# Minibinder variants against a Microbispora oxidoreductase

The target was a nitroreductase family deazaflavin-dependent oxidoreductase from Microbispora.

Target sequence: MARRSRLFNLAIKCICDWHVRTYRRTGGRRPATMRGIPVLLLTTRGRRTGLPRTRPVGYGRDGRRFVVIASNGGDDATPAWWLNLRHDPVAEIEVGGAGGLTALKVRAVEATGEEYERLWRMMSRRHPVYEGYKGMTPRHIPVVVLDPLDALPA

Starting binder sequence: SDREIERRIAELLYRLLRRLIEGNTDAATVREIYELIAQIYALLEEAERRGINVDELREDLVRLIDSGDYSDEQQRRLDELFAYILMQ

Folding the sequences together gives this model.
């Protein structure tokens, strides 16, 4: 899906809004995954508006850190949440677990070099769809590490 | 009015969603899906010609989705459809 119709883009926006609302209402239980990839809510500050912007993002774990991929589904456009993070790397995540929804303040750092390659392999081995996205666009797809600022839960 | 066209688009999108999660593949259902898509595009083009911003339809659709009754099977199909769309 490298090129999207106007109707499809509208549908994506509507479904994203519904997903965020439902995820919060259910404590992260529905939907807990997207195509088998665990989901969190990422809230960034809009770089032009200063207002919070929330969307679901697939993630992986690397120890206490959360790893997200700025693939935008293989679209040539960089996802807005990554542009927001480049402007202001402090963000919030909401993640579901056995005890319900956990909200964490995080700092975003782009992985580079050997860390990029390690984390890309980790994510793509668990979720081969990311290799497909890489083939759909000439754009470099960032791997973003979300490092909690708060103390880790026990 | 601007609000009328936004609400109409949201209603058509919701009807389309209901048909997609119904699991029915008969010719009448497929024809209705095609007709809904054509109507949605026509209204989106009309909104564009009139300079109408349709951003508020998103909230209208979210309310419609939240207010709906779904069987367990329909809920599962809804979740699968949304995951498919968001991951594309």
């Amino acid at each position: 899906m490298a090129r999207r119709s106007r109707l499809f883009n509208l549908a994506i926006k509507c479904i994203c809004d519904w997903h965020v609302r439902t995820y919060r209402r259910t404590g992260g239980r529905r939907p807990a995954t997207m195509r088998g990839i665990p989901v969190l809510l990422l809230t960034t500050r809009g770089r032009r508006t200063g207002l919070p912007r929330t969307r679901p993002v697939g993630y992986g774990r690397d120890g206490r850190r959360f790893v997200v991929i700025a693939s935008n589904g293989g679209d040539d456009a960089t996802p807005a949440w990554w542009l927001n993070l480049r402007h202001d790397p402090v963000a919030e995540i909401e993640v579901g677990g056995a005890g319900g929804l956990t909200a964490l303040k995080v700092r975003a750092v782009e992985a580079t070099g050997e860390e990029y390659e390690r984390l890309w392999r980790m994510m793509s081995r668990r979720h081969p769809v990311y290799e497909g996205y890489k083939g759909m666009t000439p754009r470099h797809i960032p791997v973003v590490v979300l490092d909690p600022l708060d103390a880790l839960p026990a | 009015s601007d609000r009328e066209i936004e609400r109409r688009i949201a209603e058509l999108l919701y009807r389309l969603l209901r048909r997609l999660i119904e699991g029915n593949t008969d010719a009448a259902t497929v024809r209705e899906i095609y007709e809904l898509i054509a109507q949605i595009y026509a209204l989106l083009e009309e909104a564009e010609r009139r300079g109408i911003n349709v951003d508020e339809l998103r909230e209208d659709l979210v309310r419609l989705i939240d207010s709906g009754d779904y069987s367990d099977e329909q809920q599962r199909r809804l979740d699968e459809l949304f995951a498919y769309i968001l991951m594309q």

All structures and binding changes described here were predicted by computation, and none was measured.

## Binder helices 2 and 4

Round 1 combined L44V in binder helix 2 with F82D and L86W in helix 4, and was predicted to diminish binding. The replacements shortened one hydrophobic side chain, exchanged a ring for a charge and enlarged a leucine. Neither design could be placed reliably on the target, so contacts offered no explanation. The starting design remained the parent.

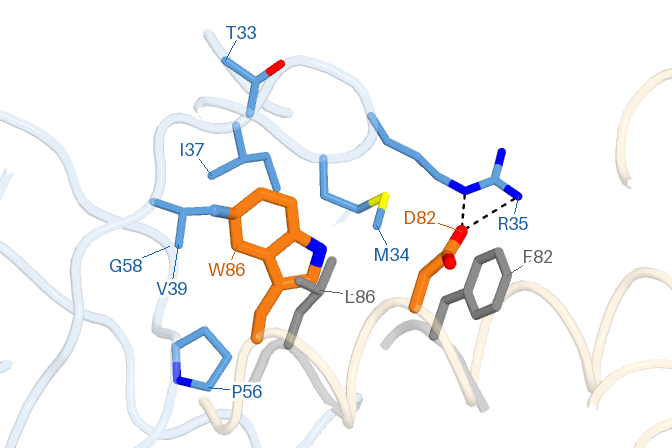
Binder L86W and F82D near target M34, R35 and I37, with the old binder laid onto the new pose, old side chains in gray, new ones in orange and target residues in blue. Each close-up shows one of several predicted models, with close polar atoms joined by dashes; some don't hold up in repeat predictions, and the text doesn't count them.

Round 2 made the replacement Y41D in helix 2, which was predicted to boost binding greatly. The binder now took a well-defined pose, with D41 only grazing target R6 and L7. A small acid may have suited the neighborhood of that arginine better than a bulky ring, though such faint contact did not explain the size of the gain. This variant became the parent.

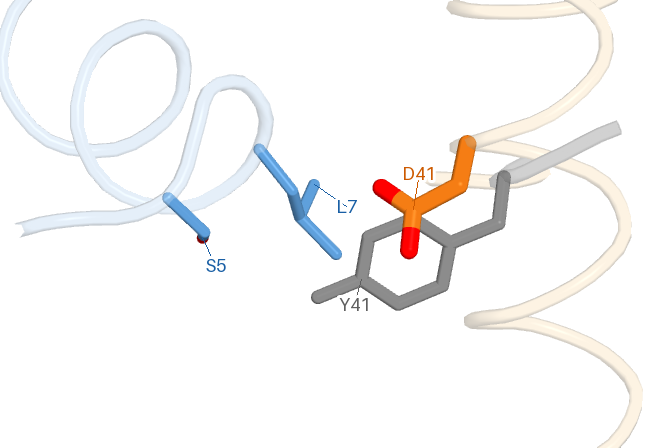
Binder Y41D beside target S5 and L7.

In round 3, F82I in helix 4 was predicted to diminish binding sharply. The parent's F82 lay against I15 and W18 on a target helix, whereas the variant had no dependable pose. A shorter, branched isoleucine probably could not cover both residues as the flat ring had.

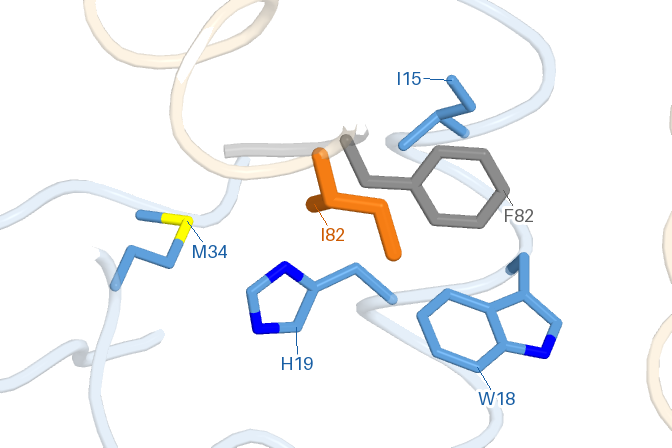
Binder F82I with target I15, W18, H19 and M34.

Round 4 tried A83L next door, and predicted binding again diminished greatly. Binder A83 had rested on target M34, but with leucine the placement of the binder became uncertain. The helix may have approached too closely here to admit much more than a methyl group.

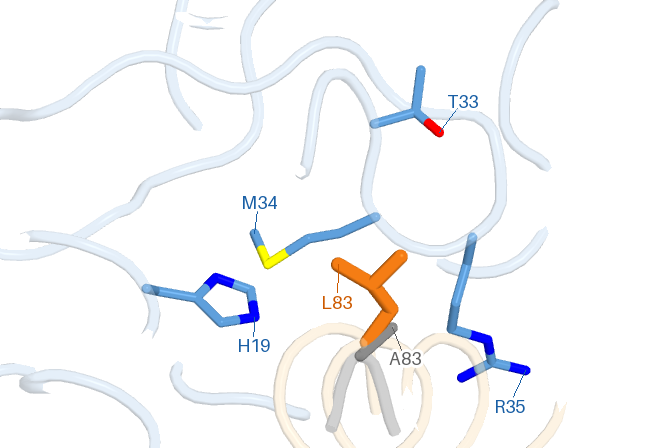
Binder A83L, laid onto the parent's pose, near target T33, M34 and R35.

Round 5 grouped I9M, L61Y and A83S, in helices 1, 3 and 4, and was predicted to diminish binding. Binder position 9 lost its light touch on target L10, Y61 kept the leucine's contact with target C14, and S83 reached target R35 as well as M34. Elsewhere, the salt bridge from binder D66 to target R21 disappeared. That loss may have mattered, but no single replacement could be blamed.

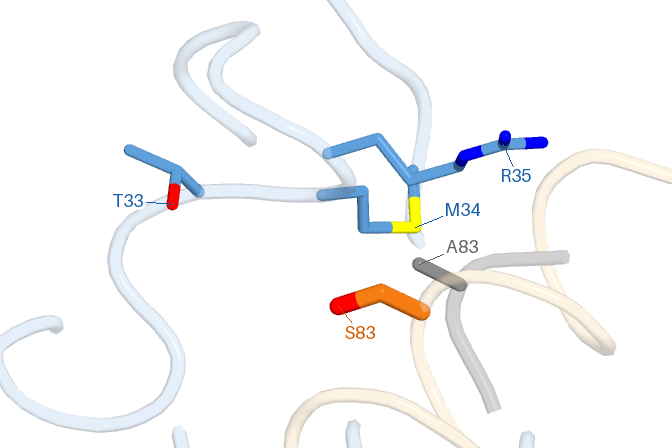
Binder A83S beside target T33, M34 and R35.

## Around target R6, L7 and F8

With E48N in helix 2, round 6 was predicted to diminish binding. Binder E48 had formed a salt bridge with target R6. The shorter, neutral asparagine still lay against that arginine, which suggested that the charge pairing mattered beyond simple contact.

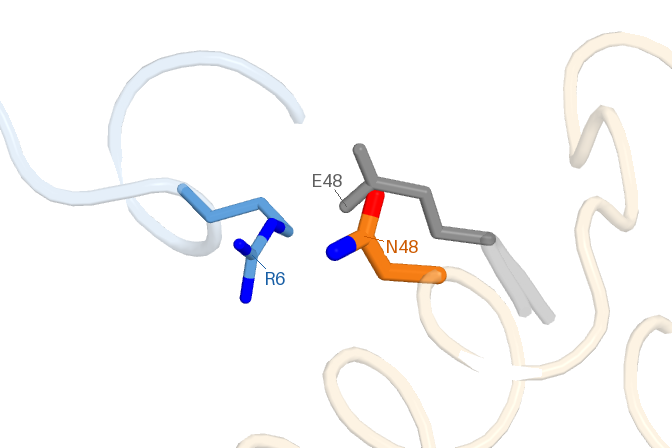
Binder E48N next to target R6.

L44I, one turn away, was predicted to diminish binding severely in round 7. Binder L44 had nestled among target R6, L7 and L10, and the variant could not be positioned with confidence. The two side chains are equal in size and similarly hydrophobic, so the likely difficulty was shape, with isoleucine branching closer to the backbone.

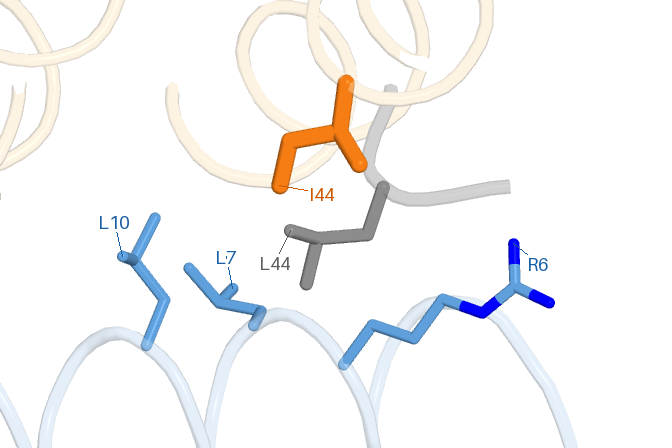
Binder L44I among target R6, L7 and L10.

Round 8 brought together E45S in helix 2, I85R in helix 4 and Q88N at the tail, and predicted binding diminished greatly. In the parent, E45 brushed target R6, I85 sat against target F8, I12 and I15, and Q88 touched target F8 and made a backbone hydrogen bond to target R4. No reliable pose remained. Placing a charge in the hydrophobic site of I85 was a plausible cause, though it was not tested alone.

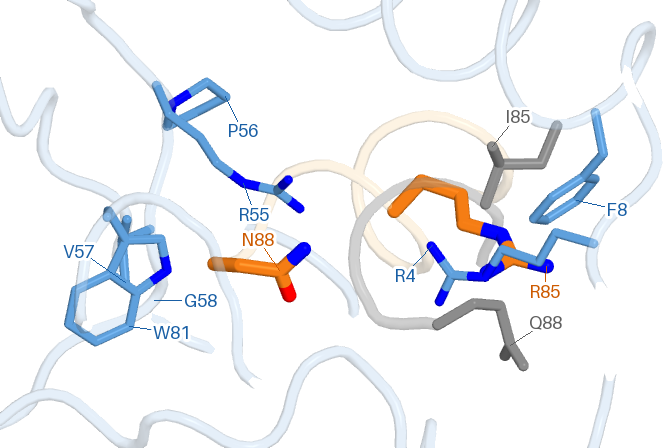
Binder Q88N and I85R, laid onto the parent's pose, near target R4, F8 and R55.

## The binder's tail and the target's loops

Round 9 introduced L78D and M87Y in helix 4 along with Q88Y, a set predicted to diminish binding steeply. Binder L78 had skimmed target R30, M87 had leaned on target R35 and Y133, and Q88 had met target R4 and F8. The variant lacked a trustworthy pose. Rigid rings may have fitted poorly where flexible side chains had been, or aspartate may have destabilized the helix.

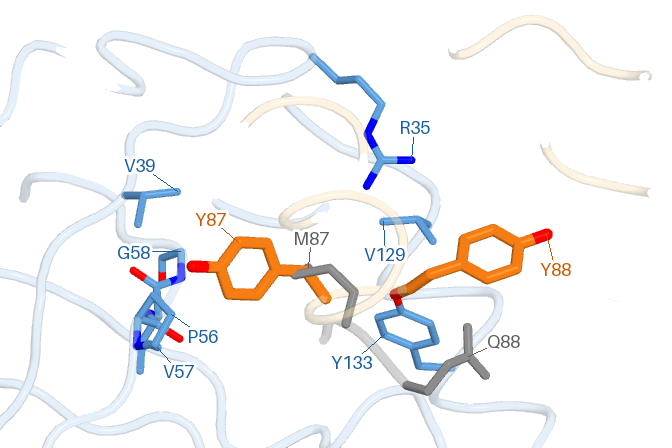
Binder M87Y and Q88Y near target R35, P56, V129 and Y133.

In round 10, I37R, L57F and M87R, in helices 2, 3 and 4, were predicted to diminish binding by a wide margin. Binder R37 still touched target L7, and F57 added target C14 to the existing L10 contact. Binder R87 left target R35 and Y133 for N72 and a backbone hydrogen bond with G73, coming close to the positive charge of target R4.

Binder E80 gained a salt bridge to target R35 and binder I85 reached target A11, but binder D79, L86 and Q88 lost their respective links to target R30, H19 and F8. These losses, the repulsion and a new charge against a leucine may together have outweighed the gains.

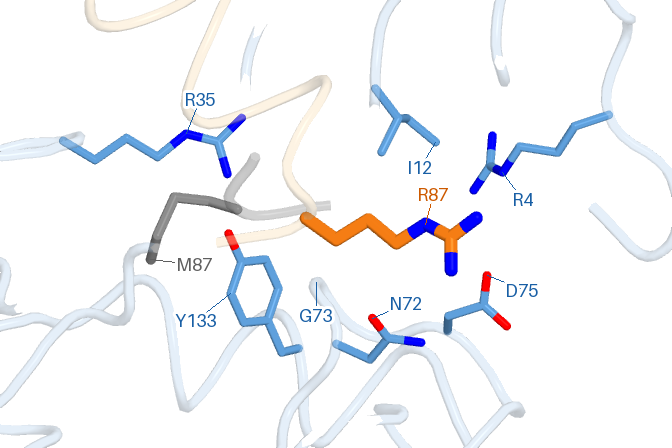
Binder M87R with target R4, R35, N72, G73 and Y133.

## The target helix from L7 to W18

Round 11 tested I65W in helix 3, which was predicted to diminish binding strongly. Binder I65 had sat against target W18, and with tryptophan the complex was no longer well defined. A second large ring probably lacked room there. The parent still carried only Y41D.

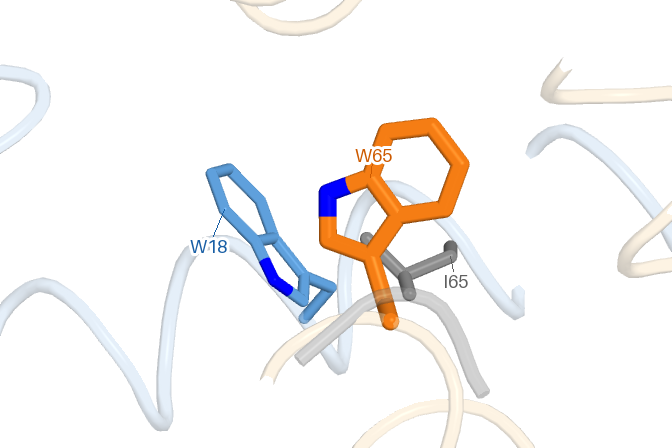
Binder I65W beside target W18.

Round 12 tested L13M in helix 1, which was predicted to boost binding. Leucine had scarcely reached target L7 and L10, while methionine settled against both and also A11. Its longer, unbranched chain seemed to close a hydrophobic gap. The replacement was carried into the new parent.

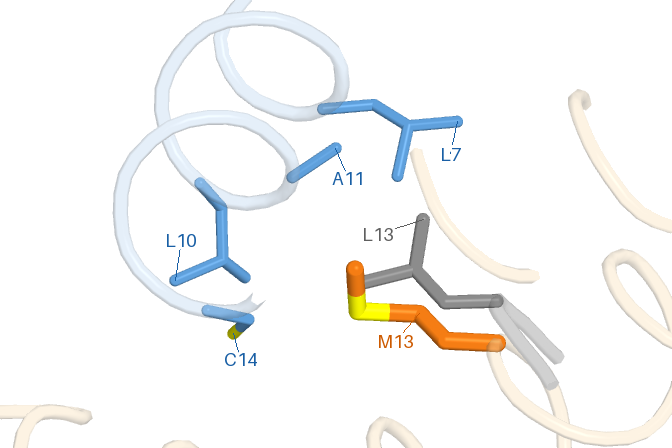
Binder L13M with target L7, L10, A11 and C14.

## Binder helix 4 and target R30 to R35

A83G, in round 13, left predicted binding essentially unchanged. In this parent, alanine contacted target M34 and R35, and glycine kept only a faint touch on each. Taken with A83L, this suggested that staying small mattered more than the methyl group's packing. The parent was kept.

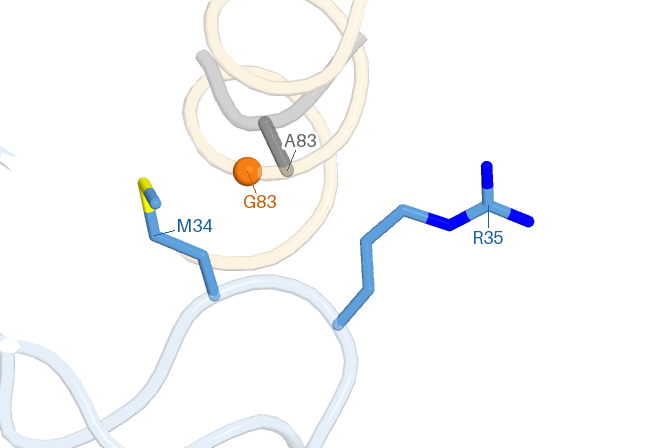
Binder A83G next to target M34 and R35.

Round 14 made Q75R in helix 4 and was predicted neither to boost nor to diminish binding appreciably. Glutamine had grazed target R30, whereas arginine lay against it, and binder A83 lost contact with target R35. The added packing may have been offset by that loss and by the neighboring positive charges. Again the parent stayed.

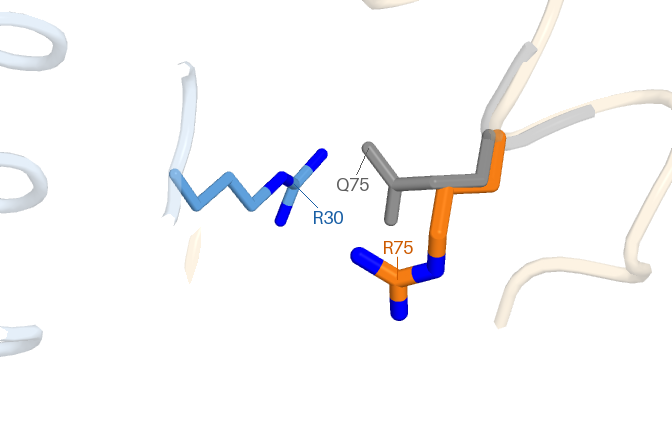
Binder Q75R beside target R30.

Predicted binding diminished greatly in round 15, which combined I9W, R63V and L86G in helices 1, 3 and 4. Binder I9 had only brushed target L10, and binder R63 had no consistent partner. Binder L86, however, had fitted among target I15, C16, H19 and M34, with a backbone hydrogen bond to target R55. The variant had no settled pose, plausibly because glycine emptied that site, although the other replacements could have contributed.

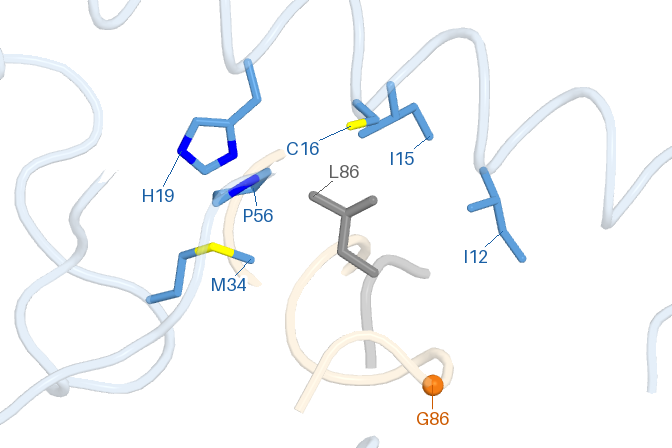
Binder L86G, laid onto the parent's pose, near target I15, C16, H19 and M34.

Round 16 combined Q75R, D79E and A83G, all in helix 4, and was predicted to boost binding. Binder E79 kept the aspartate's salt bridge to target R30 and added packing against target R30 and P31. Binder R75 sat near the like charge of R30, and G83 touched target M34 and R35 only lightly. Binder L78 and Y84 also gained contacts, with target W18 and R35 respectively.

Since Q75R and A83G had each been neutral alone, the longer reach of glutamate was the likeliest source of the gain, although a joint effect remained possible. All three passed into the parent.

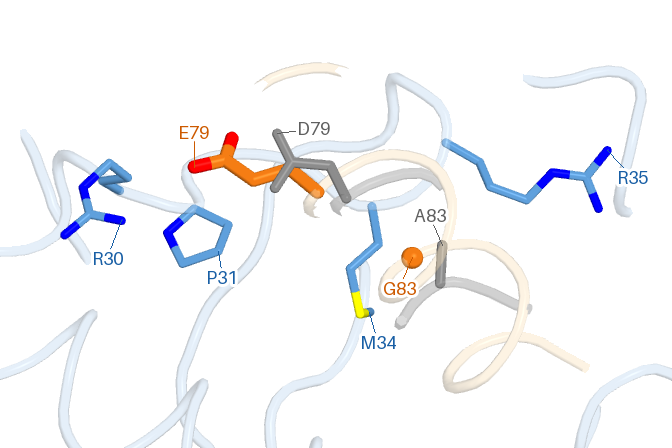
Binder D79E and A83G with target R30, P31, M34 and R35.

In round 17, I9F, R75Q and E79Y were together predicted to diminish binding heavily. The parent's I9 had skimmed target L10, its R75 had been near target R30, and its E79 had paired with that arginine while touching target P31. The variant could not be placed reliably. Tyrosine cannot supply the acid's salt bridge, a likely but unisolated cause, and the set was dropped.

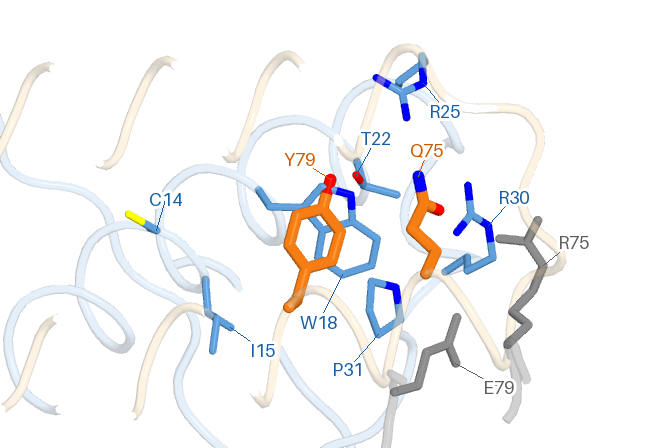
Binder E79Y and R75Q, laid onto the parent's pose, near target W18, R25, R30 and P31.

## The interface as a whole

The best design came from round 16 and carried L13M, Y41D, Q75R, D79E and A83G. Together these were predicted to boost binding greatly over the start, and the modelled interface was well defined.

Final binder sequence: SDREIERRIAELMYRLLRRLIEGNTDAATVREIYELIAQIDALLEEAERRGINVDELREDLVRLIDSGDYSDEQRRRLEELFGYILMQ

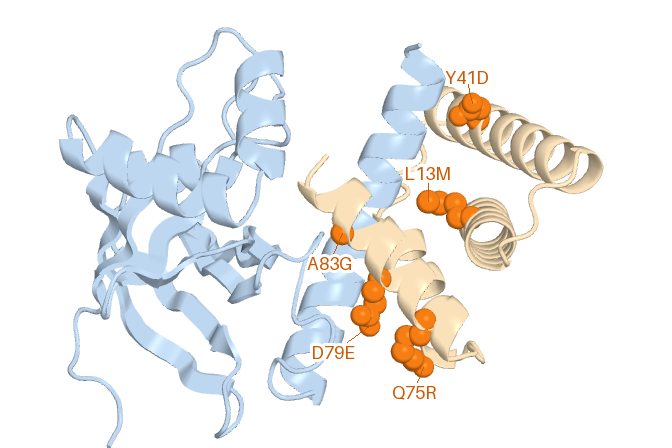
The final complex, with the target in pale blue, the binder in pale orange and side chains that differ from the start as orange spheres.

The predictions favored closely fitted hydrophobic side chains along the target helix. Binder M13, I37, I40 and L44 gathered around target L7, binder L57 and L61 met target L10 and C14, and binder V62, I65, L78 and F82 surrounded target W18. Near the tail, binder I85, L86 and M87 extended this surface across target F8, I15, M34 and Y133.

They also favored complementary charges, with binder E48, E59, D66 and E79 pairing with target R6, R21, R25 and R30 respectively, and binder R58 with target D17. Aspartate was preferred to tyrosine at binder position 41, and position 83 accepted alanine or glycine.

Single replacements argued against isoleucine at binder positions 44 and 82, extra bulk at 65 and 83, and losing the acid at 48. Less certainly, grouped replacements argued against arginine at 37, 85 or 87, glycine at 86 and tyrosine at 79.